Q: What surface does this nanobody cover on its target, a U-box domain-containing protein from Bdelloidea?

Target: MSSVDIQQYLICPLTLQLFNDPVTAEDGHTYERKAITEWITQHDTSPVTKKFLSINRLTPNCAIKDAVETFERQQAQRNIQSDVSIADANANG

Starting binder: QVQLVESGGGLVQPGGSLRLSCAASGFTFSDYMMTWVRQAPGKGPEWIAVISPFNGTLRTDSTKGRFTISRDNAKNTLYLQMTSLKPEDTALYYCAKTSGFDYDGDYDYRGPGTQVTVSS

Predicted structure:
């Protein structure tokens, strides 16, 4: 149990969730597509650089998508091996 | 003009629960990441949990999933639900408004905090 297993490059900075549809914007940063689209609609700017950011050039980041899928497979294997970690699951929580 | 005011702390027995609140004003609350941080006597600050404008959350491993951050943007209020409290959770808990995405470092503003004391 450690946050070191969830590398920051696997997590969208806007949603703080593992990427599902990672896209790289013209500011050079990668975001979850739905989140950056909503952000640009409201703010017209990069959440990082604060400069104008266009919705028109969002490029899928397949390397990060593949890395997330690999992480999820490894996490699933770890959860199977650590089924004695009942506290994590709190089945009725 | 930015104000963050925490409440909900107090004395609680081990195993107990508390819900901390942070009332925010003076900025567009819904646009910012918000963070809970704690500081135990004689120790440096430790970030606990962060919530994004899109309601995504991260939390520190050290609390073992016992604390849950949430927000109510209509009420400009940040929450920390604490369960299964232990003596090592004794600390001053404060909320912070982050700068950009820096949720575990430099904060724009922080509140004065609310004391949580876990003791028999």
């Amino acid at each position: 149990m450690s946050s070191v297993d969830i590398q920051q490059y696997l997590i969208c900075p806007l949603t703080l969730q593992l990427f599902n549809d990672p896209v790289t914007a013209e500011d050079g940063h990668t975001y979850e597509r739905k989140a950056i689209t909503e952000w640009i609609t409201q703010h017209d700017t990069s959440p990082v650089t604060k400069k104008f950011l266009s919705i028109n050039r969002l490029t899928p980041n397949c390397a990060i998508k593949d890395a997330v899928e690999t992480f999820e497979r490894q996490q699933a294997q770890r959860n199977i091996q650590s089924d004695v970690s009942i506290a994590d699951a709190n089945a009725n929580g | 003009q930015v104000q963050l005011v925490e409440s909900g702390g107090g004395l609680v027995q081990p195993g107990g629960s508390l819900r901390l609140s942070c009332a925010a004003s003076g900025f567009t609350f819904s646009d910012y990441m918000m963070t809970w941080v704690r500081q135990a006597p004689g120790k440096g600050p430790e970030w606990i949990a962060v919530i994004s404008p899109f309601n995504g959350t991260l939390r520190t491993d050290s609390t073992k999933g016992r604390f849950t951050i949430s927000r109510d943007n209509a009420k400009n209020t940040l929450y920390l639900q604490m369960t299964s409290l232990k003596p090592e959770d004794t600390a001053l808990y404060y909320c912070a408004k982050t700068s950009g995405f820096d949720y575990d470092g430099d904060y724009d503003y922080r509140g004065p905090g609310t004391q949580v004391t876990v003791s028999s």

A: A largely hydrophobic patch: target loop residues Pro13, Leu14, Leu16 and Val48, beside a helix bearing Ala35, Glu38 and Trp39. Numbering is sequential, not an antibody scheme. All structures and binding effects here are computed, not measured.

Q: Is swapping the binder's phenylalanine 54 to serine and tyrosine 103 to valine likely to strengthen binding?

A: No, it probably weakens it greatly. Phe54 in CDR2 lies against target Leu14, Ala35, Glu38 and Trp39, while Tyr103 in CDR3 grazes target Gln8. The mutant has no reliable placement, plausibly for want of that aromatic cover. The start remains the incumbent, our best so far.

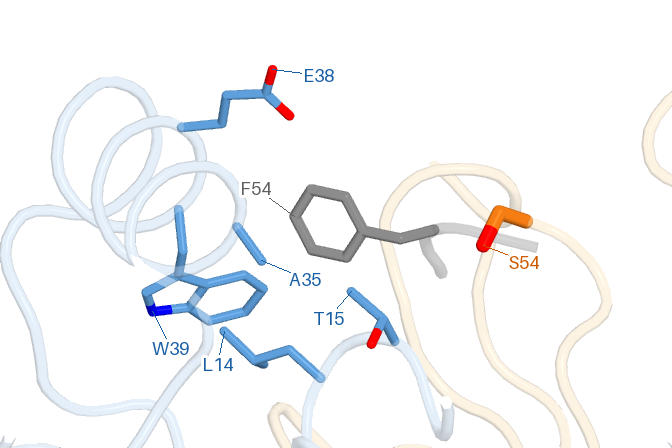
Phenylalanine 54 (gray) to serine (orange), with target Leu14, Ala35, Glu38 and Trp39 (blue). Each close-up shows one of several predicted models, with close polar atoms joined by dashes; the text follows the consensus of the predictions, so the two can differ.

Q: Should methionine 33 to leucine with aspartate 102 to tyrosine bind worse than the incumbent?

A: No, it is predicted to bind about the same, and is not kept. Met33 in CDR1 rests on target Leu16; the shorter leucine only brushes target Pro13 and Leu16. Neither residue at 102 makes steady contact.

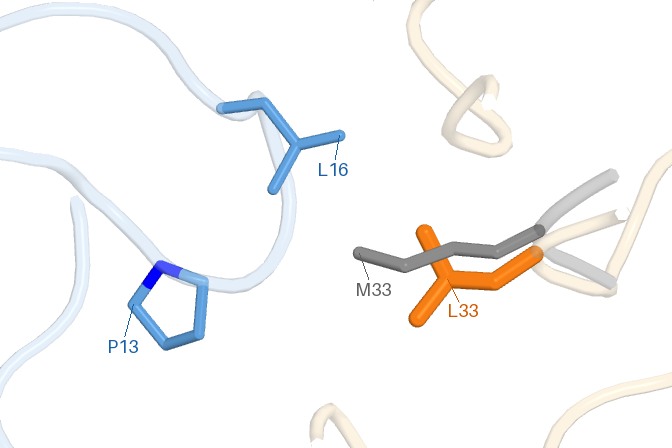
Methionine 33 to leucine, with target Pro13 and Leu16.

Q: Would leucine 58 to phenylalanine with phenylalanine 101 to leucine bind less well?

A: Yes, less well in the prediction. Leu58 meets target Leu16, and Phe101 meets target Pro13 and Val48. The new contacts are uncertain, but both swaps stay hydrophobic, suggesting that shape matters too.

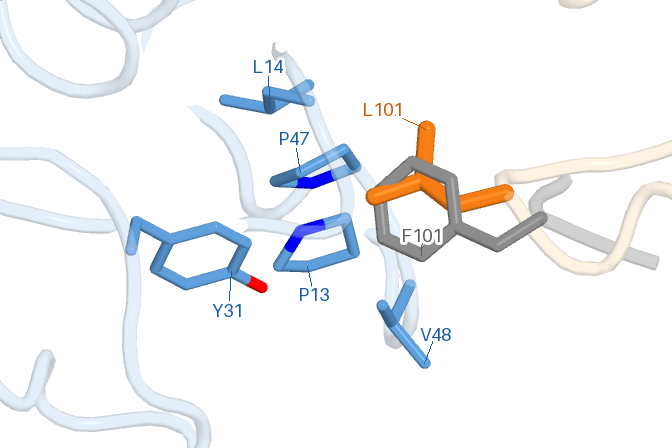
Phenylalanine 101 to leucine, with target Pro13 and Val48.

Q: Is isoleucine 51 to phenylalanine with proline 53 to valine likely to strengthen binding?

A: No, it is probably neutral, so the incumbent stays. Position 51 loses a faint touch on target Leu16, and valine, small and nonpolar like proline, keeps the contact with target Trp39.

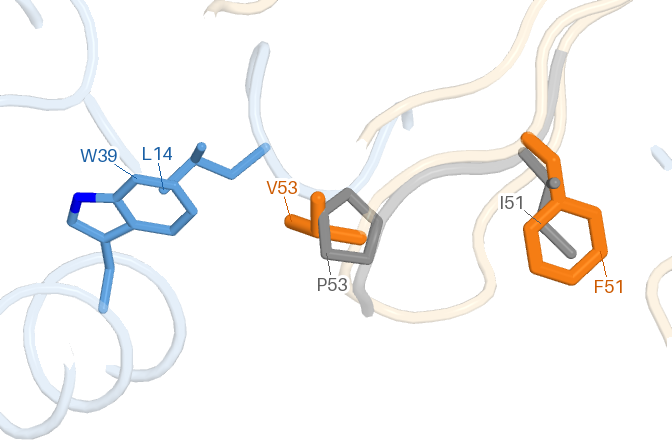
Proline 53 to valine and isoleucine 51 to phenylalanine, with target Leu14 and Trp39.

Q: Should aspartate 31 to glutamine with glycine 56 to methionine bind worse?

A: Yes, it is predicted to be far worse. Asp31 skims target Trp39 and His43, and Gly56 skims target Thr15 and Leu16. The mutant cannot be placed confidently; methionine may crowd the loop.

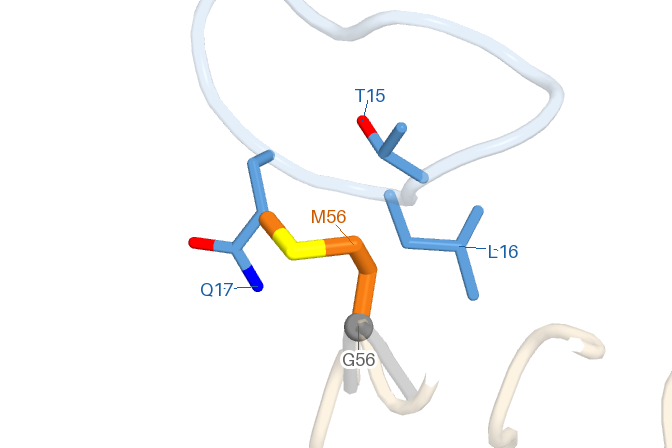
Glycine 56 to methionine, overlaid on the earlier pose, with target Thr15, Leu16 and Gln17.

Q: Would leucine 58 to glycine with tyrosine 103 to arginine bind less well?

A: Yes, much less well as modelled, with no clear docking. Glycine removes a side chain covering target Leu16, and arginine adds charge where tyrosine grazes target Gln8. Either could hurt.

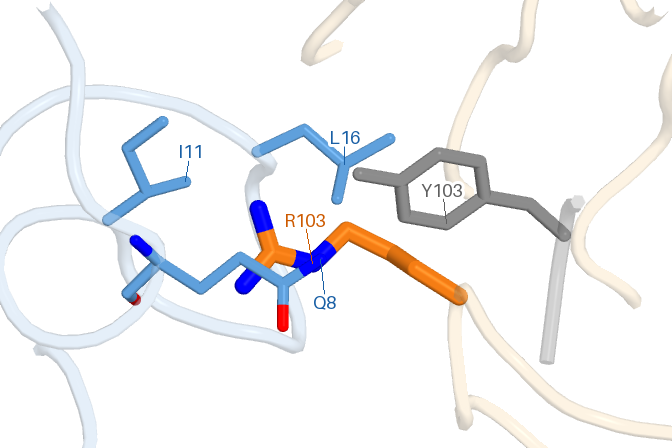
Tyrosine 103 to arginine, overlaid on the earlier pose, with target Gln8, Ile11 and Leu16.

Q: Is serine 52 to leucine with phenylalanine 101 to tryptophan likely to strengthen binding?

A: No, it probably weakens it sharply. Ser52 hydrogen-bonds to the target's Leu14 backbone, which leucine's side chain cannot do. Tryptophan enlarges the ring facing target Pro13 and Val48. The new arrangement is unresolved, and the two effects cannot be separated.

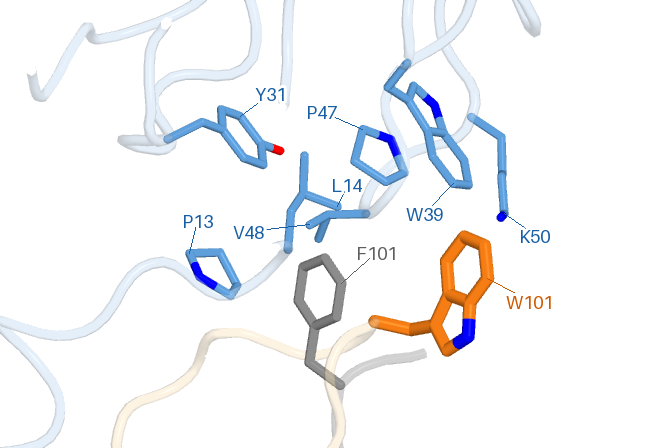
Phenylalanine 101 to tryptophan, with target Pro13, Trp39, Pro47 and Val48.

Q: In deciding what to keep, should we expect tyrosine 103 to proline with aspartate 104 to tyrosine to bind worse?

A: No, it is predicted to bind better, and becomes the incumbent. Pro103 settles on target Leu16, while Tyr104 lies against target Gln8, which Tyr103 only grazes; Asp104 has no steady partner. Binder Phe101 also trades target Val48 for Trp39. The added packing may explain the gain, though neither swap is isolated.

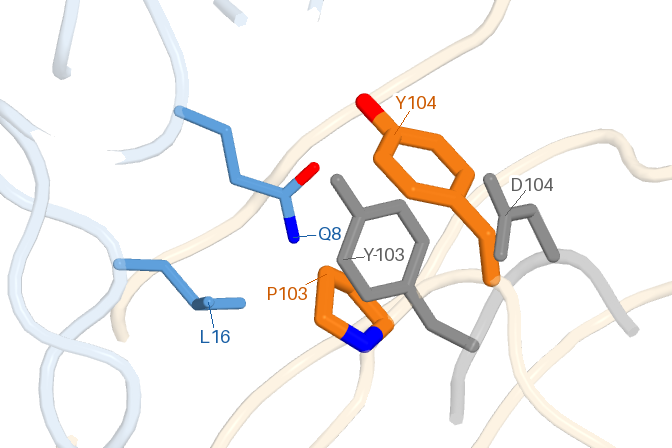
Tyrosine 103 to proline and aspartate 104 to tyrosine, with target Gln8 and Leu16.

Q: Would glycine 56 to asparagine with aspartate 102 to methionine bind less well than this incumbent?

A: Yes, predicted binding falls steeply, leaving no dependable pose. Gly56 lightly touches target Thr15, Leu16 and Gln17, and Asp102 brushes target Gln8. Another loss involving Gly56 suggests that its size or flexibility matters.

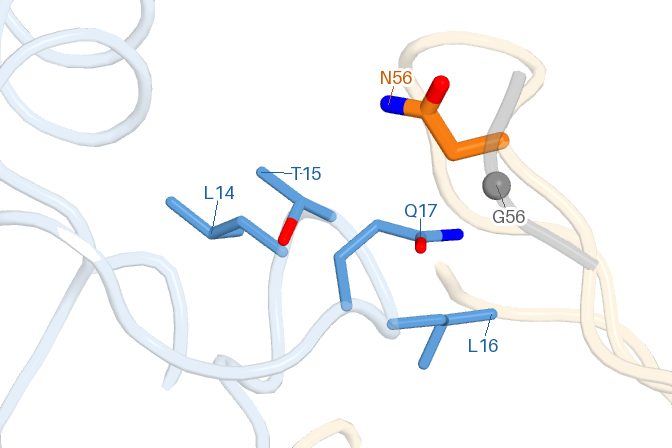
Glycine 56 to asparagine, with target Thr15, Leu16 and Gln17.

Q: Is aspartate 31 to glutamate with serine 52 to tyrosine likely to strengthen binding?

A: No, it probably weakens it greatly. In the incumbent, Asp31 hydrogen-bonds to target His43, and Ser52 to the target's Leu14 backbone. Longer side chains could disrupt both bonds, although the mutant's contacts are uncertain.

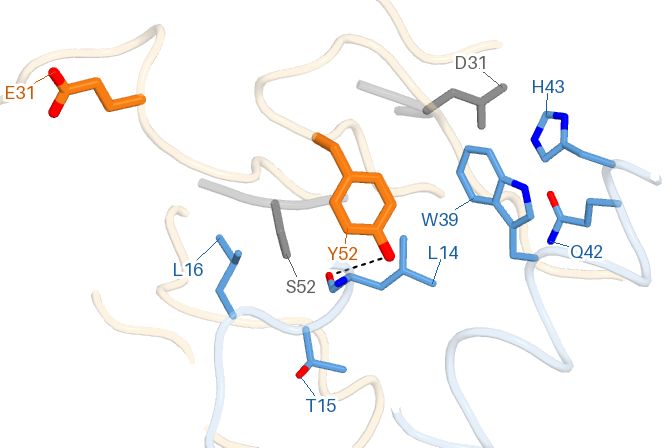
Serine 52 to tyrosine and aspartate 31 to glutamate, with target Leu14, Leu16 and His43.

Q: Should threonine 57 to isoleucine with arginine 59 to tyrosine bind worse?

A: Yes, far worse by prediction, with no settled placement. Thr57 only skims target Leu16, Gln17 and Gly93, and Arg59 has no steady partner, so the contacts do not explain this.

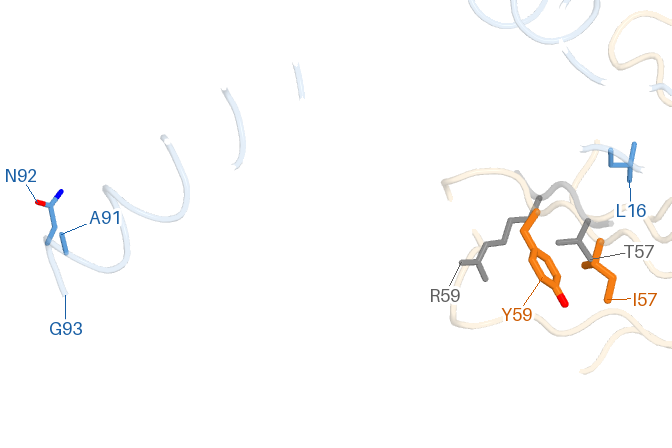
Threonine 57 to isoleucine and arginine 59 to tyrosine, with target Leu16 and Gly93.

Q: Would serine 52 to isoleucine with leucine 58 to isoleucine bind less well?

A: Yes, much weaker binding is expected. Both original residues press on target Leu16. No trustworthy pose emerges, but losing serine's hydroxyl or branching near the backbone could spoil the fit.

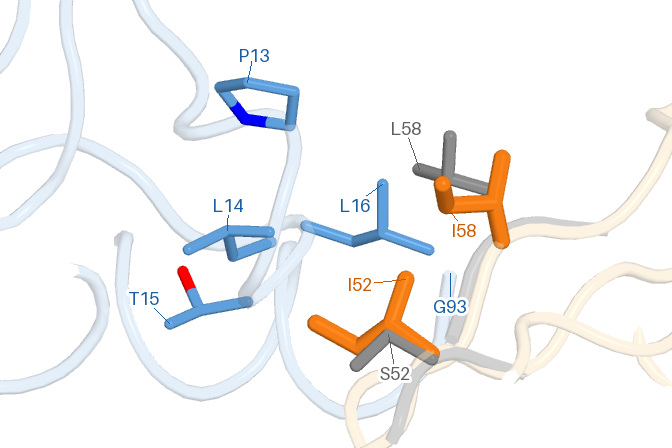
Leucine 58 and serine 52 each to isoleucine, overlaid on the earlier pose, with target Leu14 and Leu16.

Q: Is proline 53 to tyrosine with tyrosine 104 to glutamine likely to strengthen binding?

A: No, it probably weakens it severely. Pro53 now grazes target Leu14, and Tyr104 rests on target Gln8. Bulk at 53, where valine is tolerated earlier, or losing the ring at 104 might be responsible; the new geometry is unclear.

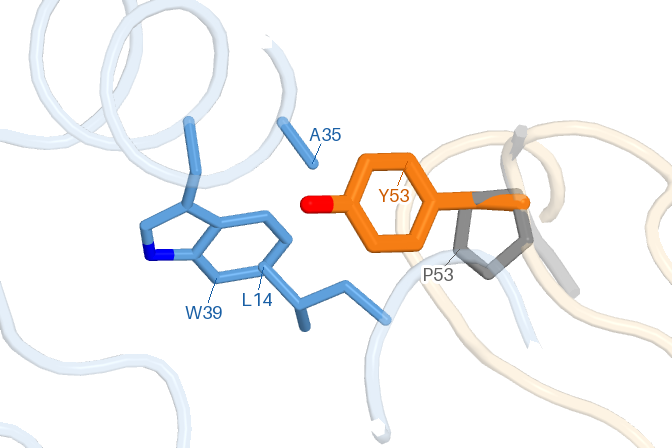
Proline 53 to tyrosine, with target Leu14, Ala35 and Trp39.

Q: Should threonine 98 to asparagine with phenylalanine 101 to serine bind worse?

A: No, it is predicted to bind better, and both swaps carry forward. Phe101 covers target Pro13, Leu14, Trp39 and Pro47, whereas Ser101 meets target Pro13 and Val48. Neither residue at 98 makes steady contact.

The pose shifts: binder Tyr32 and the Asp31 backbone engage target Lys50, and binder Val50 regains target Leu16. Binder Asp31 and Phe54 lose packing against target His43 and Thr15, respectively. The repositioning may compensate for the missing ring.

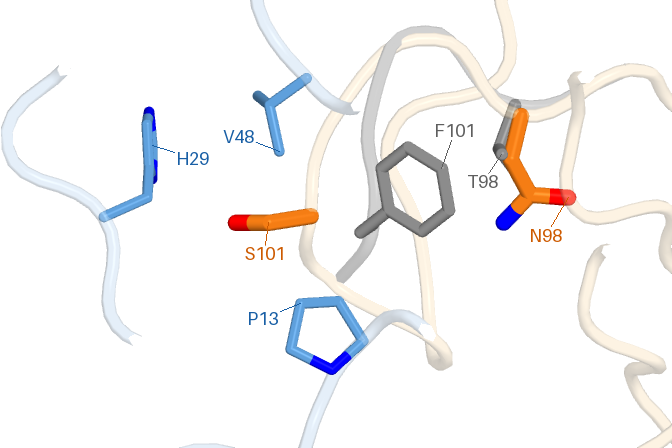
Phenylalanine 101 to serine and threonine 98 to asparagine, the old binder overlaid on the new pose, with target Pro13, His29 and Val48.

Q: Would methionine 33 to leucine with serine 101 to tryptophan bind less well?

A: No, it is expected to bind better, and becomes the incumbent. Leu33 sits against target Leu16, which Met33 by now only brushes. Trp101 spreads over target Pro13, Leu14, Trp39 and Pro47, and hydrogen-bonds to that proline's backbone. The contacts with target His43 and Thr15 return, while those with target Lys50 go, and binder Pro53 leaves target Trp39.

Tryptophan offers a broad ring plus a donor that phenylalanine lacks, which plausibly suits this patch, though Leu33 may share the credit. Its earlier poor showing may reflect the accompanying swap at 52.

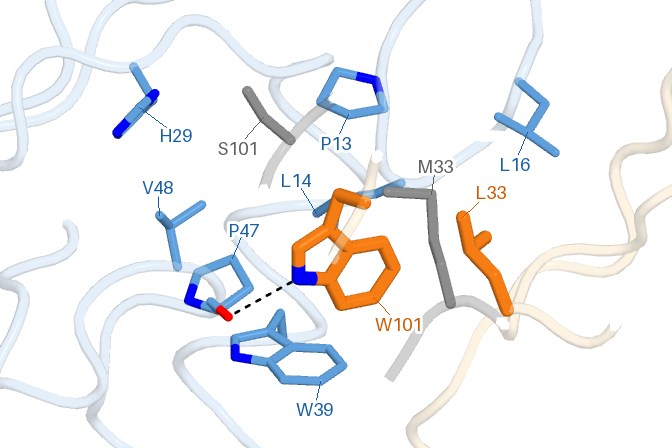
Serine 101 to tryptophan and methionine 33 to leucine, with target Pro13, Leu16, Trp39 and Pro47.

Q: Is serine 52 to histidine with aspartate 102 to asparagine likely to strengthen binding?

A: No, it probably weakens it greatly. Ser52 nestles against target Thr15 and Leu16 while bonding to the Leu14 backbone; Asp102 merely grazes target Gln8. The mutant finds no convincing position, perhaps because histidine is too bulky.

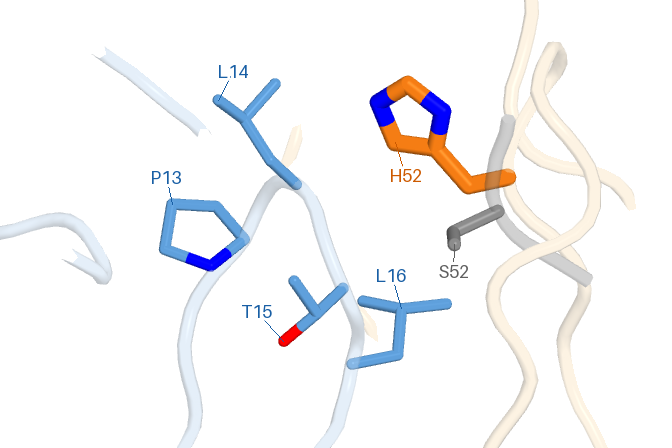
Serine 52 to histidine, with target Leu14, Thr15 and Leu16.

Q: Should aspartate 102 to serine with tyrosine 104 to phenylalanine bind worse?

A: No, about the same is predicted, so the incumbent stays. Both original residues lightly touch target Gln8. Ser102 loses that touch while Phe104 packs more closely, suggesting that tyrosine's hydroxyl is dispensable.

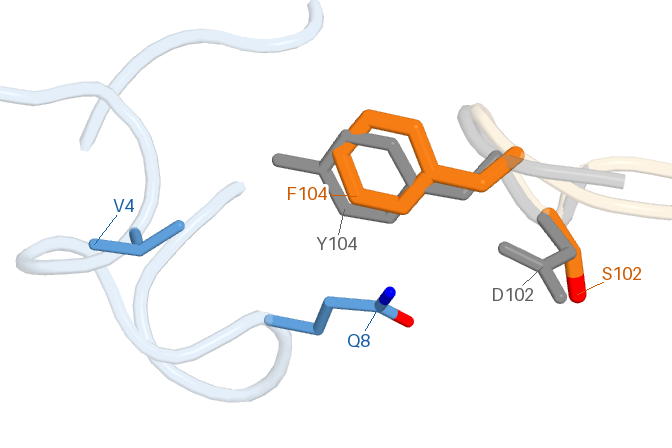
Tyrosine 104 to phenylalanine and aspartate 102 to serine, with target Val4 and Gln8.

Q: Which design is best overall?

A: The one carrying Leu33, Asn98, Trp101, Pro103 and Tyr104. Its interface is confidently modelled, and it is predicted to bind far better than the start: QVQLVESGGGLVQPGGSLRLSCAASGFTFSDYLMTWVRQAPGKGPEWIAVISPFNGTLRTDSTKGRFTISRDNAKNTLYLQMTSLKPEDTALYYCAKNSGWDPYGDYDYRGPGTQVTVSS

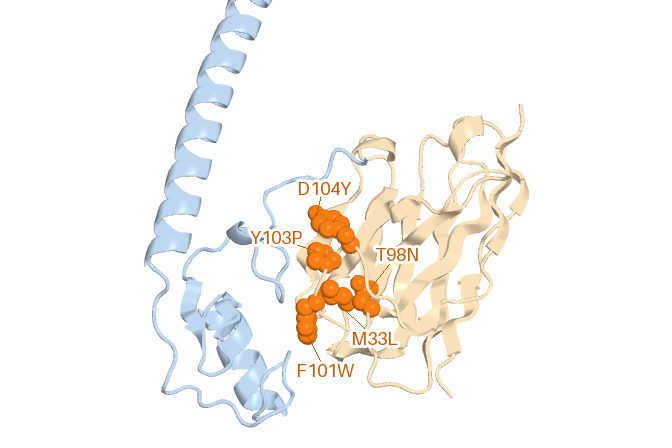
The final complex, target pale blue and binder pale orange, with side chains that differ from the start as orange spheres.

Q: What does this target want from a binder?

A: The predictions favor nonpolar side chains around target Leu16, supplied by binder Leu33, Val50, Leu58 and Pro103. They favor aromatics at 54 and 101 over target Leu14 and Trp39, with Trp101 also bonding to the target's Pro47 backbone, and a small hydroxyl at 52 for the target's Leu14 backbone. At the edges, binder Asp31 and Asp61 hydrogen-bond to target His43 and Ser3, respectively, and a ring at 104 seems to suit target Gln8.

They disfavor enlarging binder Ser52 or Gly56 and replacing Phe54 or Leu58. Every mutant pairs two swaps, so these single-position preferences remain inferences.